The target is a DUF1569 domain-containing protein from Planctomycetota.

Target sequence: MTTVDTKTAPRRSLTLGSIDELERELDRIDAAIQAGTIGHTGNWTPGQIGEHCAKFMRFSIDGFPTLAPGILRFFGRMFLLKKAMGPEPLPSGFKLPKQASVLLPSDSVTDATGIGELRMQVKRLQNGERMTQTSPLLGKLTHEQWVVLQLKHCAMHLSFITY

Starting binder: MAEELTEEQREEMIEFLRGRLPDYGFTDEQLKEILDNLVEKMTIVMEEFEKEAEEQGEDGEFDFDALIDAQDKAMDEAVKRVLQ

The two are predicted to dock like this:
């Protein structure tokens, strides 16, 4: 009934060390979808989580439609890049700003469809496509830096999925 | 936080400022002063951004337009300080 506070909501401890590990996590999620045991502890359904993560990954390959102003990207990079590339998980509970509304999942996406969209982007990376686009707040990242960020971003969101 | 800029980052921002502020005719020294002022003010803005992100939780909505306004005001103030 009420929204869940994602800062304190229960969630799994999930760490992803490679794109292949992410694919294996998606295999487990797909198995739970087929078995009817899939659930979630946050405000987004597993499908919505999948769609959101897929969009963020896709835009890192294809381009973000909106970037922060250049000055904010400069300071965002200065204050946030080292922490984003570090070993600590990304924080939960941060709401998307209005300017990032394109990253919001649709209300109607099914679990299979949303997770399938994320798997599609994972396959693009496994097939050799590179993440070369400018981050909306962190500026230019190498593909290798994008891999770190995508794995941490996926781990944070997927941690709210139960199976 | 203000002490974290590398010389490369400083030069990059100086060139950005020179492109944004051509009508003022600022000297290199004035652009460096503007950058120092801007770093000072943006450090405060970004620290408040990080604190608010930690405090809001899911029900809060961060207004990115307010962050853009704060950045614009920081720039105006940084420039105005040099113009006296």
């Amino acid at each position: 009934m009420t929204t869940v506070d994602t800062k304190t909501a229960p969630r799994r401890s999930l760490t992803l060390g490679s794109i292949d590990e992410l694919e294996r996590e998606l295999d487990r999620i797909d198995a739970a979808i087929q078995a009817g045991t899939i659930g979630h502890t946050g405000n987004w359904t597993p499908g919505q989580i999948g769609e959101h993560c897929a969009k963020f990954m896709r835009f890192s390959i294809d381009g973000f439609p909106t970037l922060a102003p250049g000055i904010l990207r400069f300071f965002g990079r200065m204050f946030l890049l080292k922490k984003a590339m570090g070993p600590e998980p990304l924080p939960s509970g941060f709401k998307l700003p209005k300017q990032a509304s394109v990253l919001l999942p649709s209300d109607s996406v099914t679990d299979a469809t949303g997770i399938g969209e994320l798997r599609m982007q994972v396959k693009r990376l496994q097939n050799g496509e590179r993440m070369t686009q400018t981050s909306p707040l962190l500026g230019k990242l190498t593909h290798e830096q994008w891999v770190v960020l995508q794995l941490k971003h996926c781990a944070m969101h997927l941690s709210f999925i139960t199976y | 936080m203000a002490e974290e800029l590398t010389e490369e980052q400083r030069e990059e921002m100086i060139e950005f400022l020179r492109g944004r502020l051509p009508d003022y005719g600022f000297t290199d020294e004035q652009l460096k002063e503007i950058l120092d002022n801007l770093v000072e003010k943006m450090t405060i803005v970004m620290e408040e951004f990080e604190k608010e992100a930690e405090e809001q939780g899911e029900d809060g909505e961060f207004d990115f337009d307010a962050l853009i306004d704060a950045q614009d005001k920081a720039m105006d103030e940084a420039v105005k300080r040099v113009l006296q």

All structures and outcomes here are computed, so every verdict on binding is a prediction from a modelled interface.

## Round 1: E58N and E61Y

Both mutations replace glutamates in a binder loop. Their original contacts are unknown, because the starting design, which is the first template, cannot be placed reliably on the target. The pair scores about level with it and is dropped. N58 only grazes target T6, K7 and S92, and Y61 target G93 and K95, probably too lightly to matter.

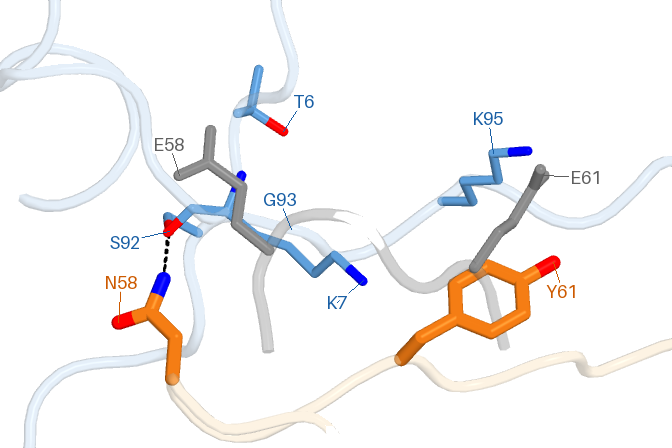
E58N and E61Y near target T6, K7, S92, G93 and K95, with the old binder overlaid on the new pose, old side chains gray, new ones orange and target residues blue. The close-ups each come from a single predicted structure, whose polar contacts are dashed; only those that persist from model to model count as bonds in the text.

## Round 2: E58H

The same loop glutamate, E58, becomes histidine. The modelled interface is essentially unchanged, and the template stays. H58 finds no consistent partner on the target.

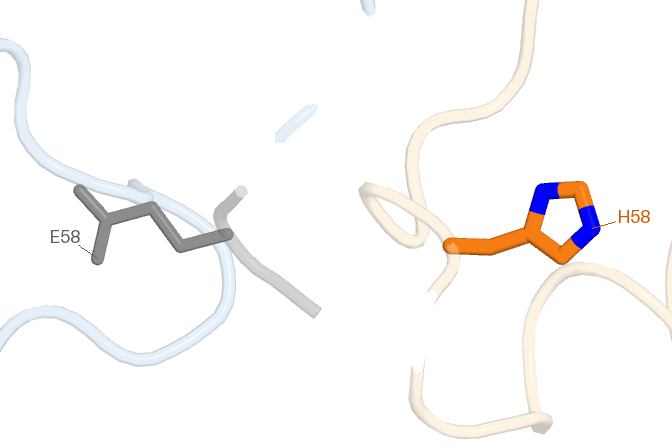
E58H, with the old binder overlaid on the new pose and no target residue close enough to draw.

## Round 3: E54S and F62R

E54 in the binder's helix 2 becomes serine and loop residue F62 becomes arginine, neither having known contacts. Predicted affinity holds steady, so both are set aside. S54 brushes target K83 and R62 lies against target F94, with no net benefit.

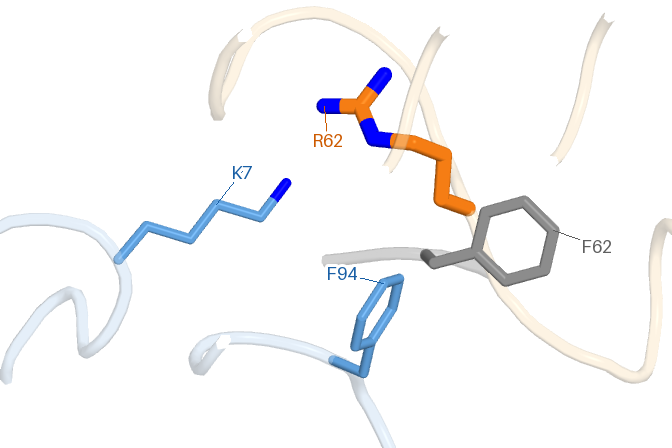
F62R near target K7 and F94, with the old binder overlaid on the new pose.

## Round 4: L67Q

L67 in helix 3, also without known partners, becomes polar glutamine. The variant scores below the template and is discarded. Its placement remains uncertain, so contacts cannot explain the drop, though losing a hydrophobic side chain may weaken the binder's core or binding face.

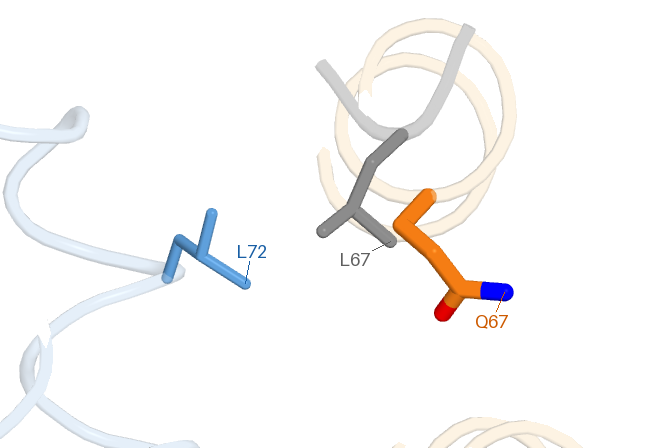
L67Q near target L72.

## Round 5: E4S

Serine replaces E4 in the N-terminal loop, where no contacts are established. The modelled interface neither improves nor deteriorates, and E4 stays. S4 makes no lasting contact with the target.

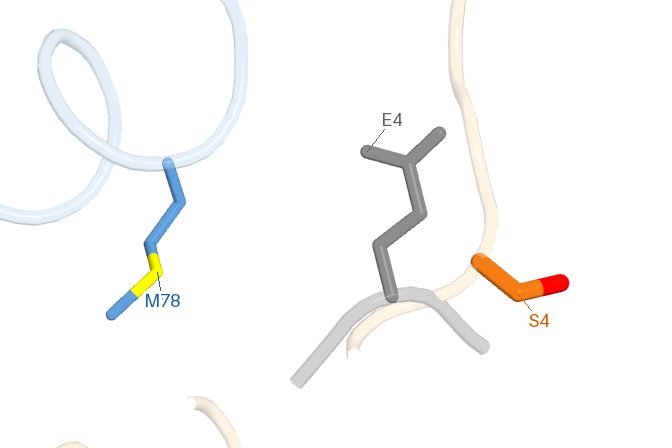
E4S near target M78.

## Round 6: D65Q

D65 in helix 3, whose partners are unknown, becomes neutral glutamine. The design scores on a par with the template and is not kept. It still has no dependable binding position to interpret.

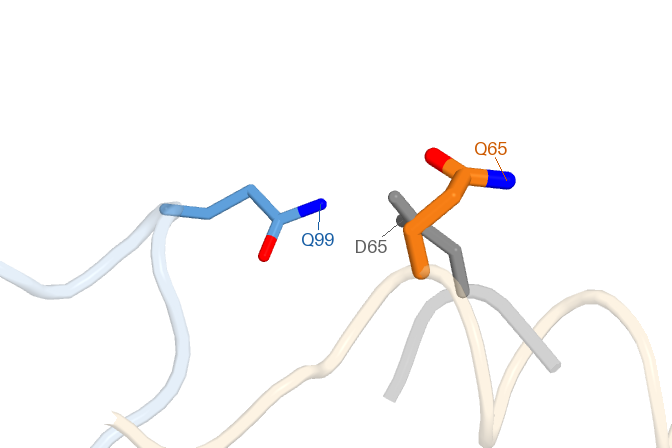
D65Q near target Q99.

## Round 7: E3K

This mutation reverses the charge of E3, another N-terminal residue without defined contacts. The modelled interface improves, making this the new template. The binder now has a credible pose, with K3 resting on target M78 and F79. Lysine's long aliphatic stem may suit these hydrophobic residues better than glutamate does.

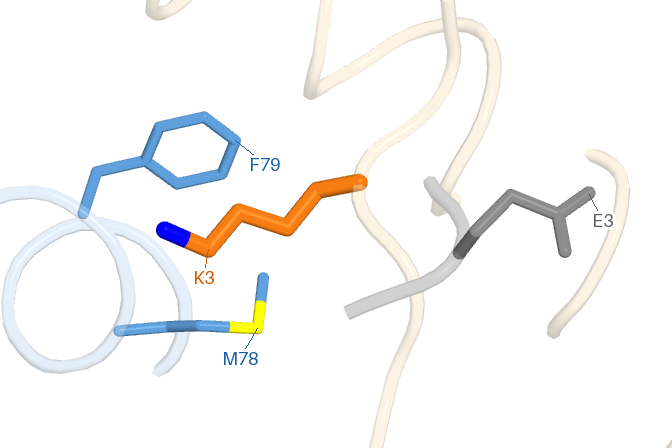
E3K beside target M78 and F79, with the old binder overlaid on the new pose.

## Round 8: R20E

R20 in helix 1, which just reaches target I71, becomes glutamate. The mutation is expected to enhance affinity and is carried forward. E20 has no stable target partner at this stage, so direct contacts do not explain the gain.

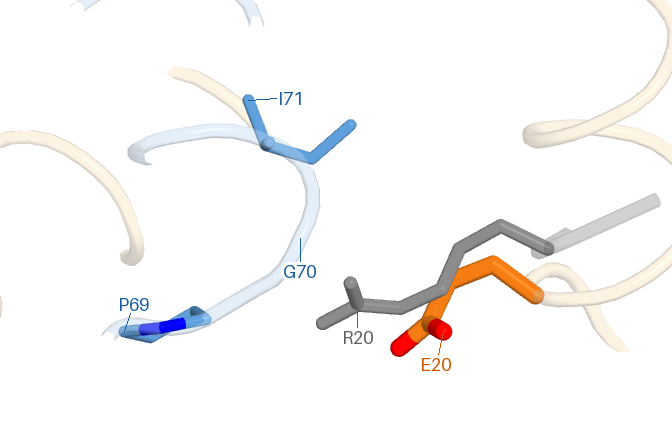
R20E near target P69, G70 and I71.

## Round 9: F49M

F49 in helix 2 sits against target L80 and F94, and methionine takes its place. The modelled interface deteriorates sharply, so F49 stays. The variant can no longer be positioned reliably. A rigid aromatic ring probably bridges the target's helix and loop in a way that flexible methionine cannot.

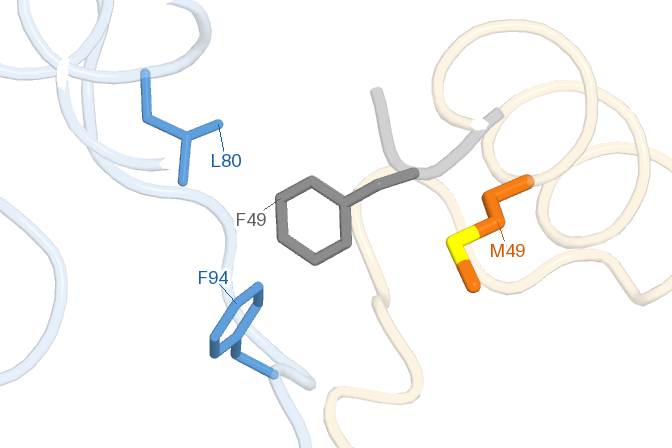
F49M near target L80 and F94.

## Round 10: L38F

Phenylalanine replaces L38, a helix 2 residue touching target I71 and F75. This design scores far below the template and is abandoned. Its pose also becomes uncertain, possibly because the ring is too bulky for the space that leucine fills.

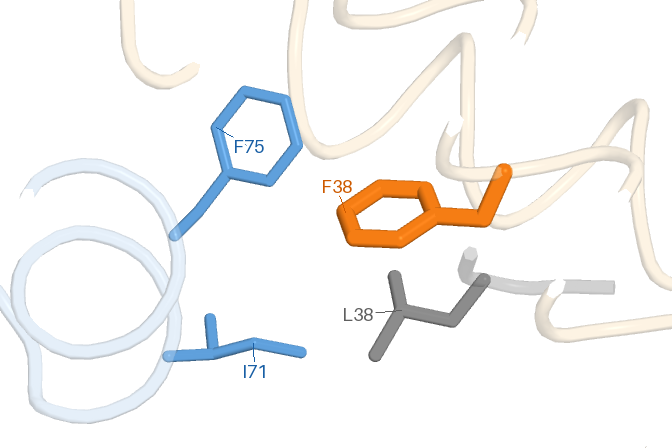
L38F near target I71 and F75.

## Round 11: M13L

M13 in helix 1, in contact with target I71 and F74, becomes leucine. The modelled interface improves, and L13 joins the template. It lies against target F74 and F75, while binder E12 and F16 gain contact with F74 and binder E20 with target I71. Binder I68 loses target P69. The more compact side chain seems to let helix 1 settle along the target's hydrophobic helix.

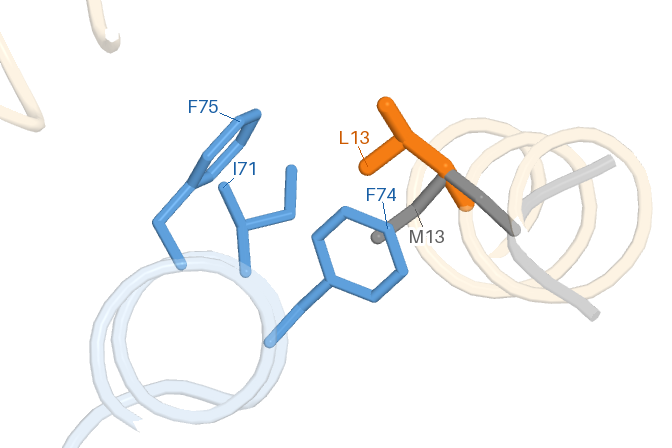
M13L beside target I71, F74 and F75.

## Round 12: A53M and Q71N

Binder A53 in helix 2 skims target P91 and F94, and binder Q71 in helix 3 touches target I71 and L72. Together, A53M and Q71N are expected to enhance affinity, and both are kept. M53 makes fuller contact with target F94, N71 retains only target L72, and binder E20 shifts from target I71 to G70. Methionine may fill space that alanine leaves empty, but neither mutation is tested alone.

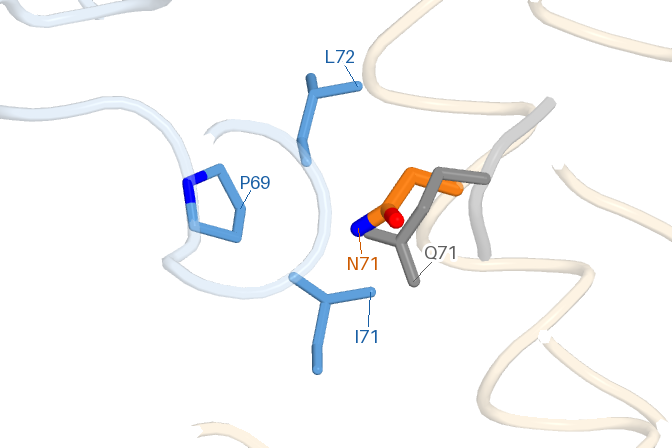
Q71N near target P69, I71 and L72.

## Round 13: L13Y

L13, lying against target F74 and F75, becomes tyrosine. A large reduction in affinity is predicted, and leucine stays. Y13 touches target F74 and M78 but not F75, and binder L5, Q9 and E12 all lose F74. The larger, polar-tipped ring probably pushes its neighbours off a surface that methionine and leucine fit better.

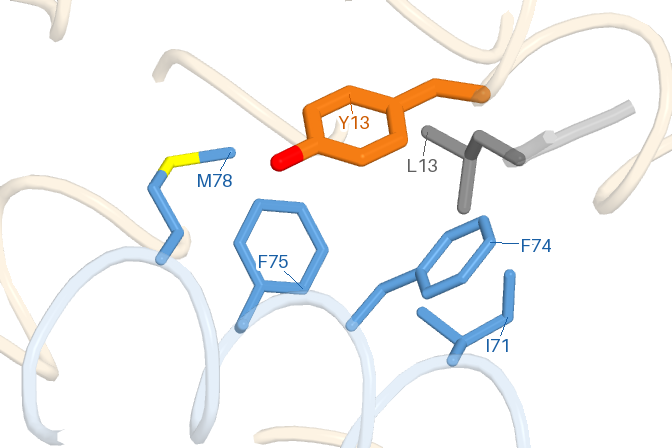
L13Y beside target I71, F74, F75 and M78.

## Round 14: F64I

F64 in helix 3 contacts target F94, P97 and L137, and is changed to isoleucine. The result scores above the template and replaces it. I64 keeps F94 and P97 but gives up L137. Elsewhere, binder F49 meets target F94, and binder L13 and E20 reach target I71. A smaller hydrophobic residue here may allow a closer overall fit.

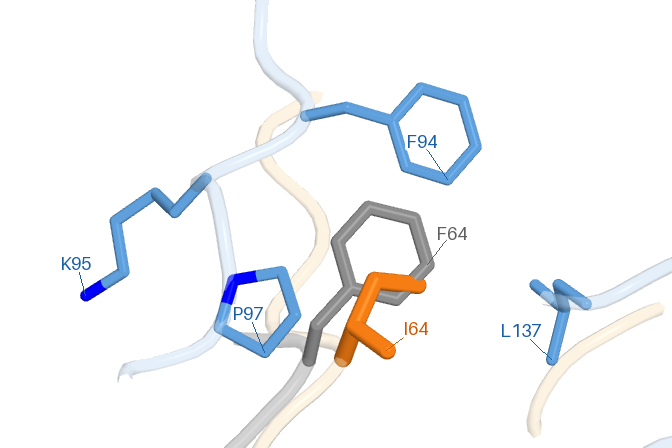
F64I near target F94, K95, P97 and L137.

## Round 15: M46F

M46 in helix 2, nestled among target F75, F79 and L80, becomes phenylalanine. Predicted affinity is about the same, so the template keeps methionine. F46 preserves those contacts and adds target L72 and G76, while binder L38 loses target I71. The site appears to accept a ring without rewarding its extra reach.

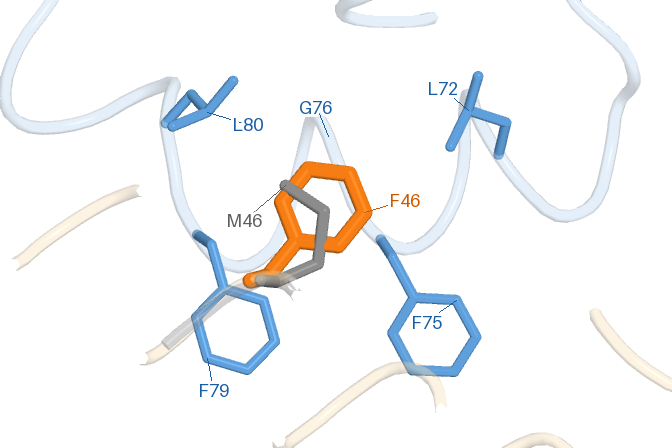
M46F among target L72, F75, G76, F79 and L80.

## Round 16: E58P and D65Q

Binder loop residue E58 forms a salt bridge with target R11 and a backbone hydrogen bond with target S92. Binder D65 touches target P97 and engages target K98 through a salt bridge and a hydrogen bond to its backbone. With E58P and D65Q, the modelled interface improves, and both are adopted.

Both salt bridges disappear, but the hydrogen bonds and the P97 contact persist, and binder D59 takes over the pairing with R11. Binder I68 gains target P97. Target I71 gains binder N71 but loses close packing with binder E20, L38 and M75. Proline may stiffen the loop, but the credit cannot be assigned, since D65Q is tested alone only on the poorly placed starting design.

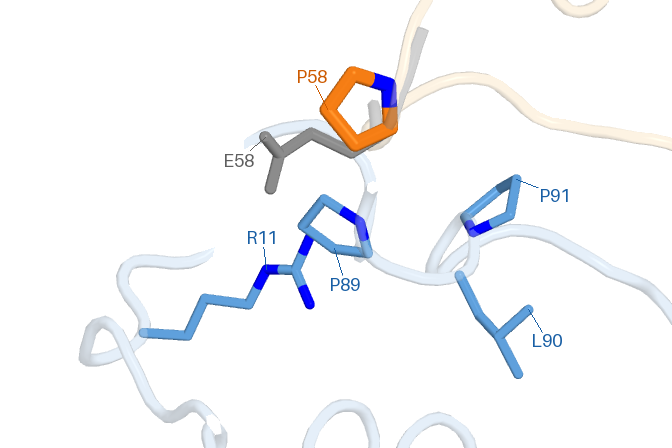
E58P near target R11, P89, L90 and P91.

## The best design

The best design carries E3K, M13L, R20E, A53M, E58P, F64I, D65Q and Q71N. It scores far above the start and has a confidently predicted interface.

Final binder: MAKELTEEQREELIEFLRGELPDYGFTDEQLKEILDNLVEKMTIVMEEFEKEMEEQGPDGEFDIQALIDANDKAMDEAVKRVLQ

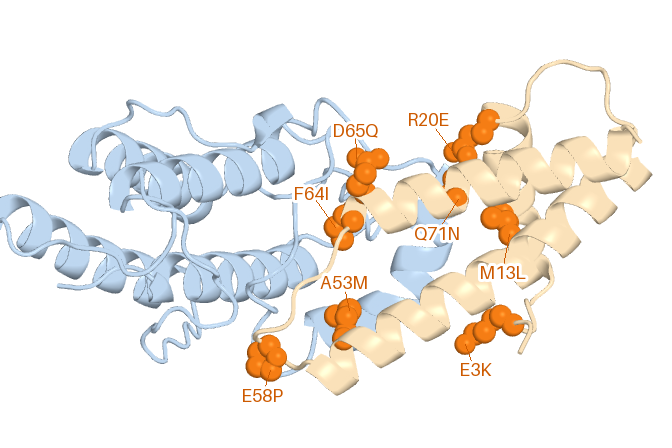
The final complex, with the target pale blue, the binder pale orange and side chains that differ from the start as orange spheres.

## What the predictions favor

The predictions favor close hydrophobic cover of the target helix from I71 to L80. Binder L5, L13, F16 and L17 lie along target I71, F74, F75 and M78, with K3 also on M78. Binder V39, M42 and M46 cover F75, with M46 extending to F79 and L80, while L67 and I68 meet target L72. Leucine is preferred at binder positions 13 and 38, and either methionine or phenylalanine serves at 46.

The other main patch is the target loop around F94 and P97. It favors aromatic F49, with M53 and F62 alongside and a compact hydrophobic residue such as isoleucine at 64. Polar contacts border both patches. Binder P58, G60, F62 and Q65 hydrogen-bond to this loop's backbone, E20 bonds to the backbone of target G70 and I71, and acidic D59 and E61 pair with target R11 and K95. Most of these are not tested individually.

The predictions argue most strongly against tyrosine at binder position 13, phenylalanine at 38 and methionine at 49, and also against glutamine at 67. On this target, a side chain that lets its neighbours sit closely appears to matter more than one that adds contacts of its own.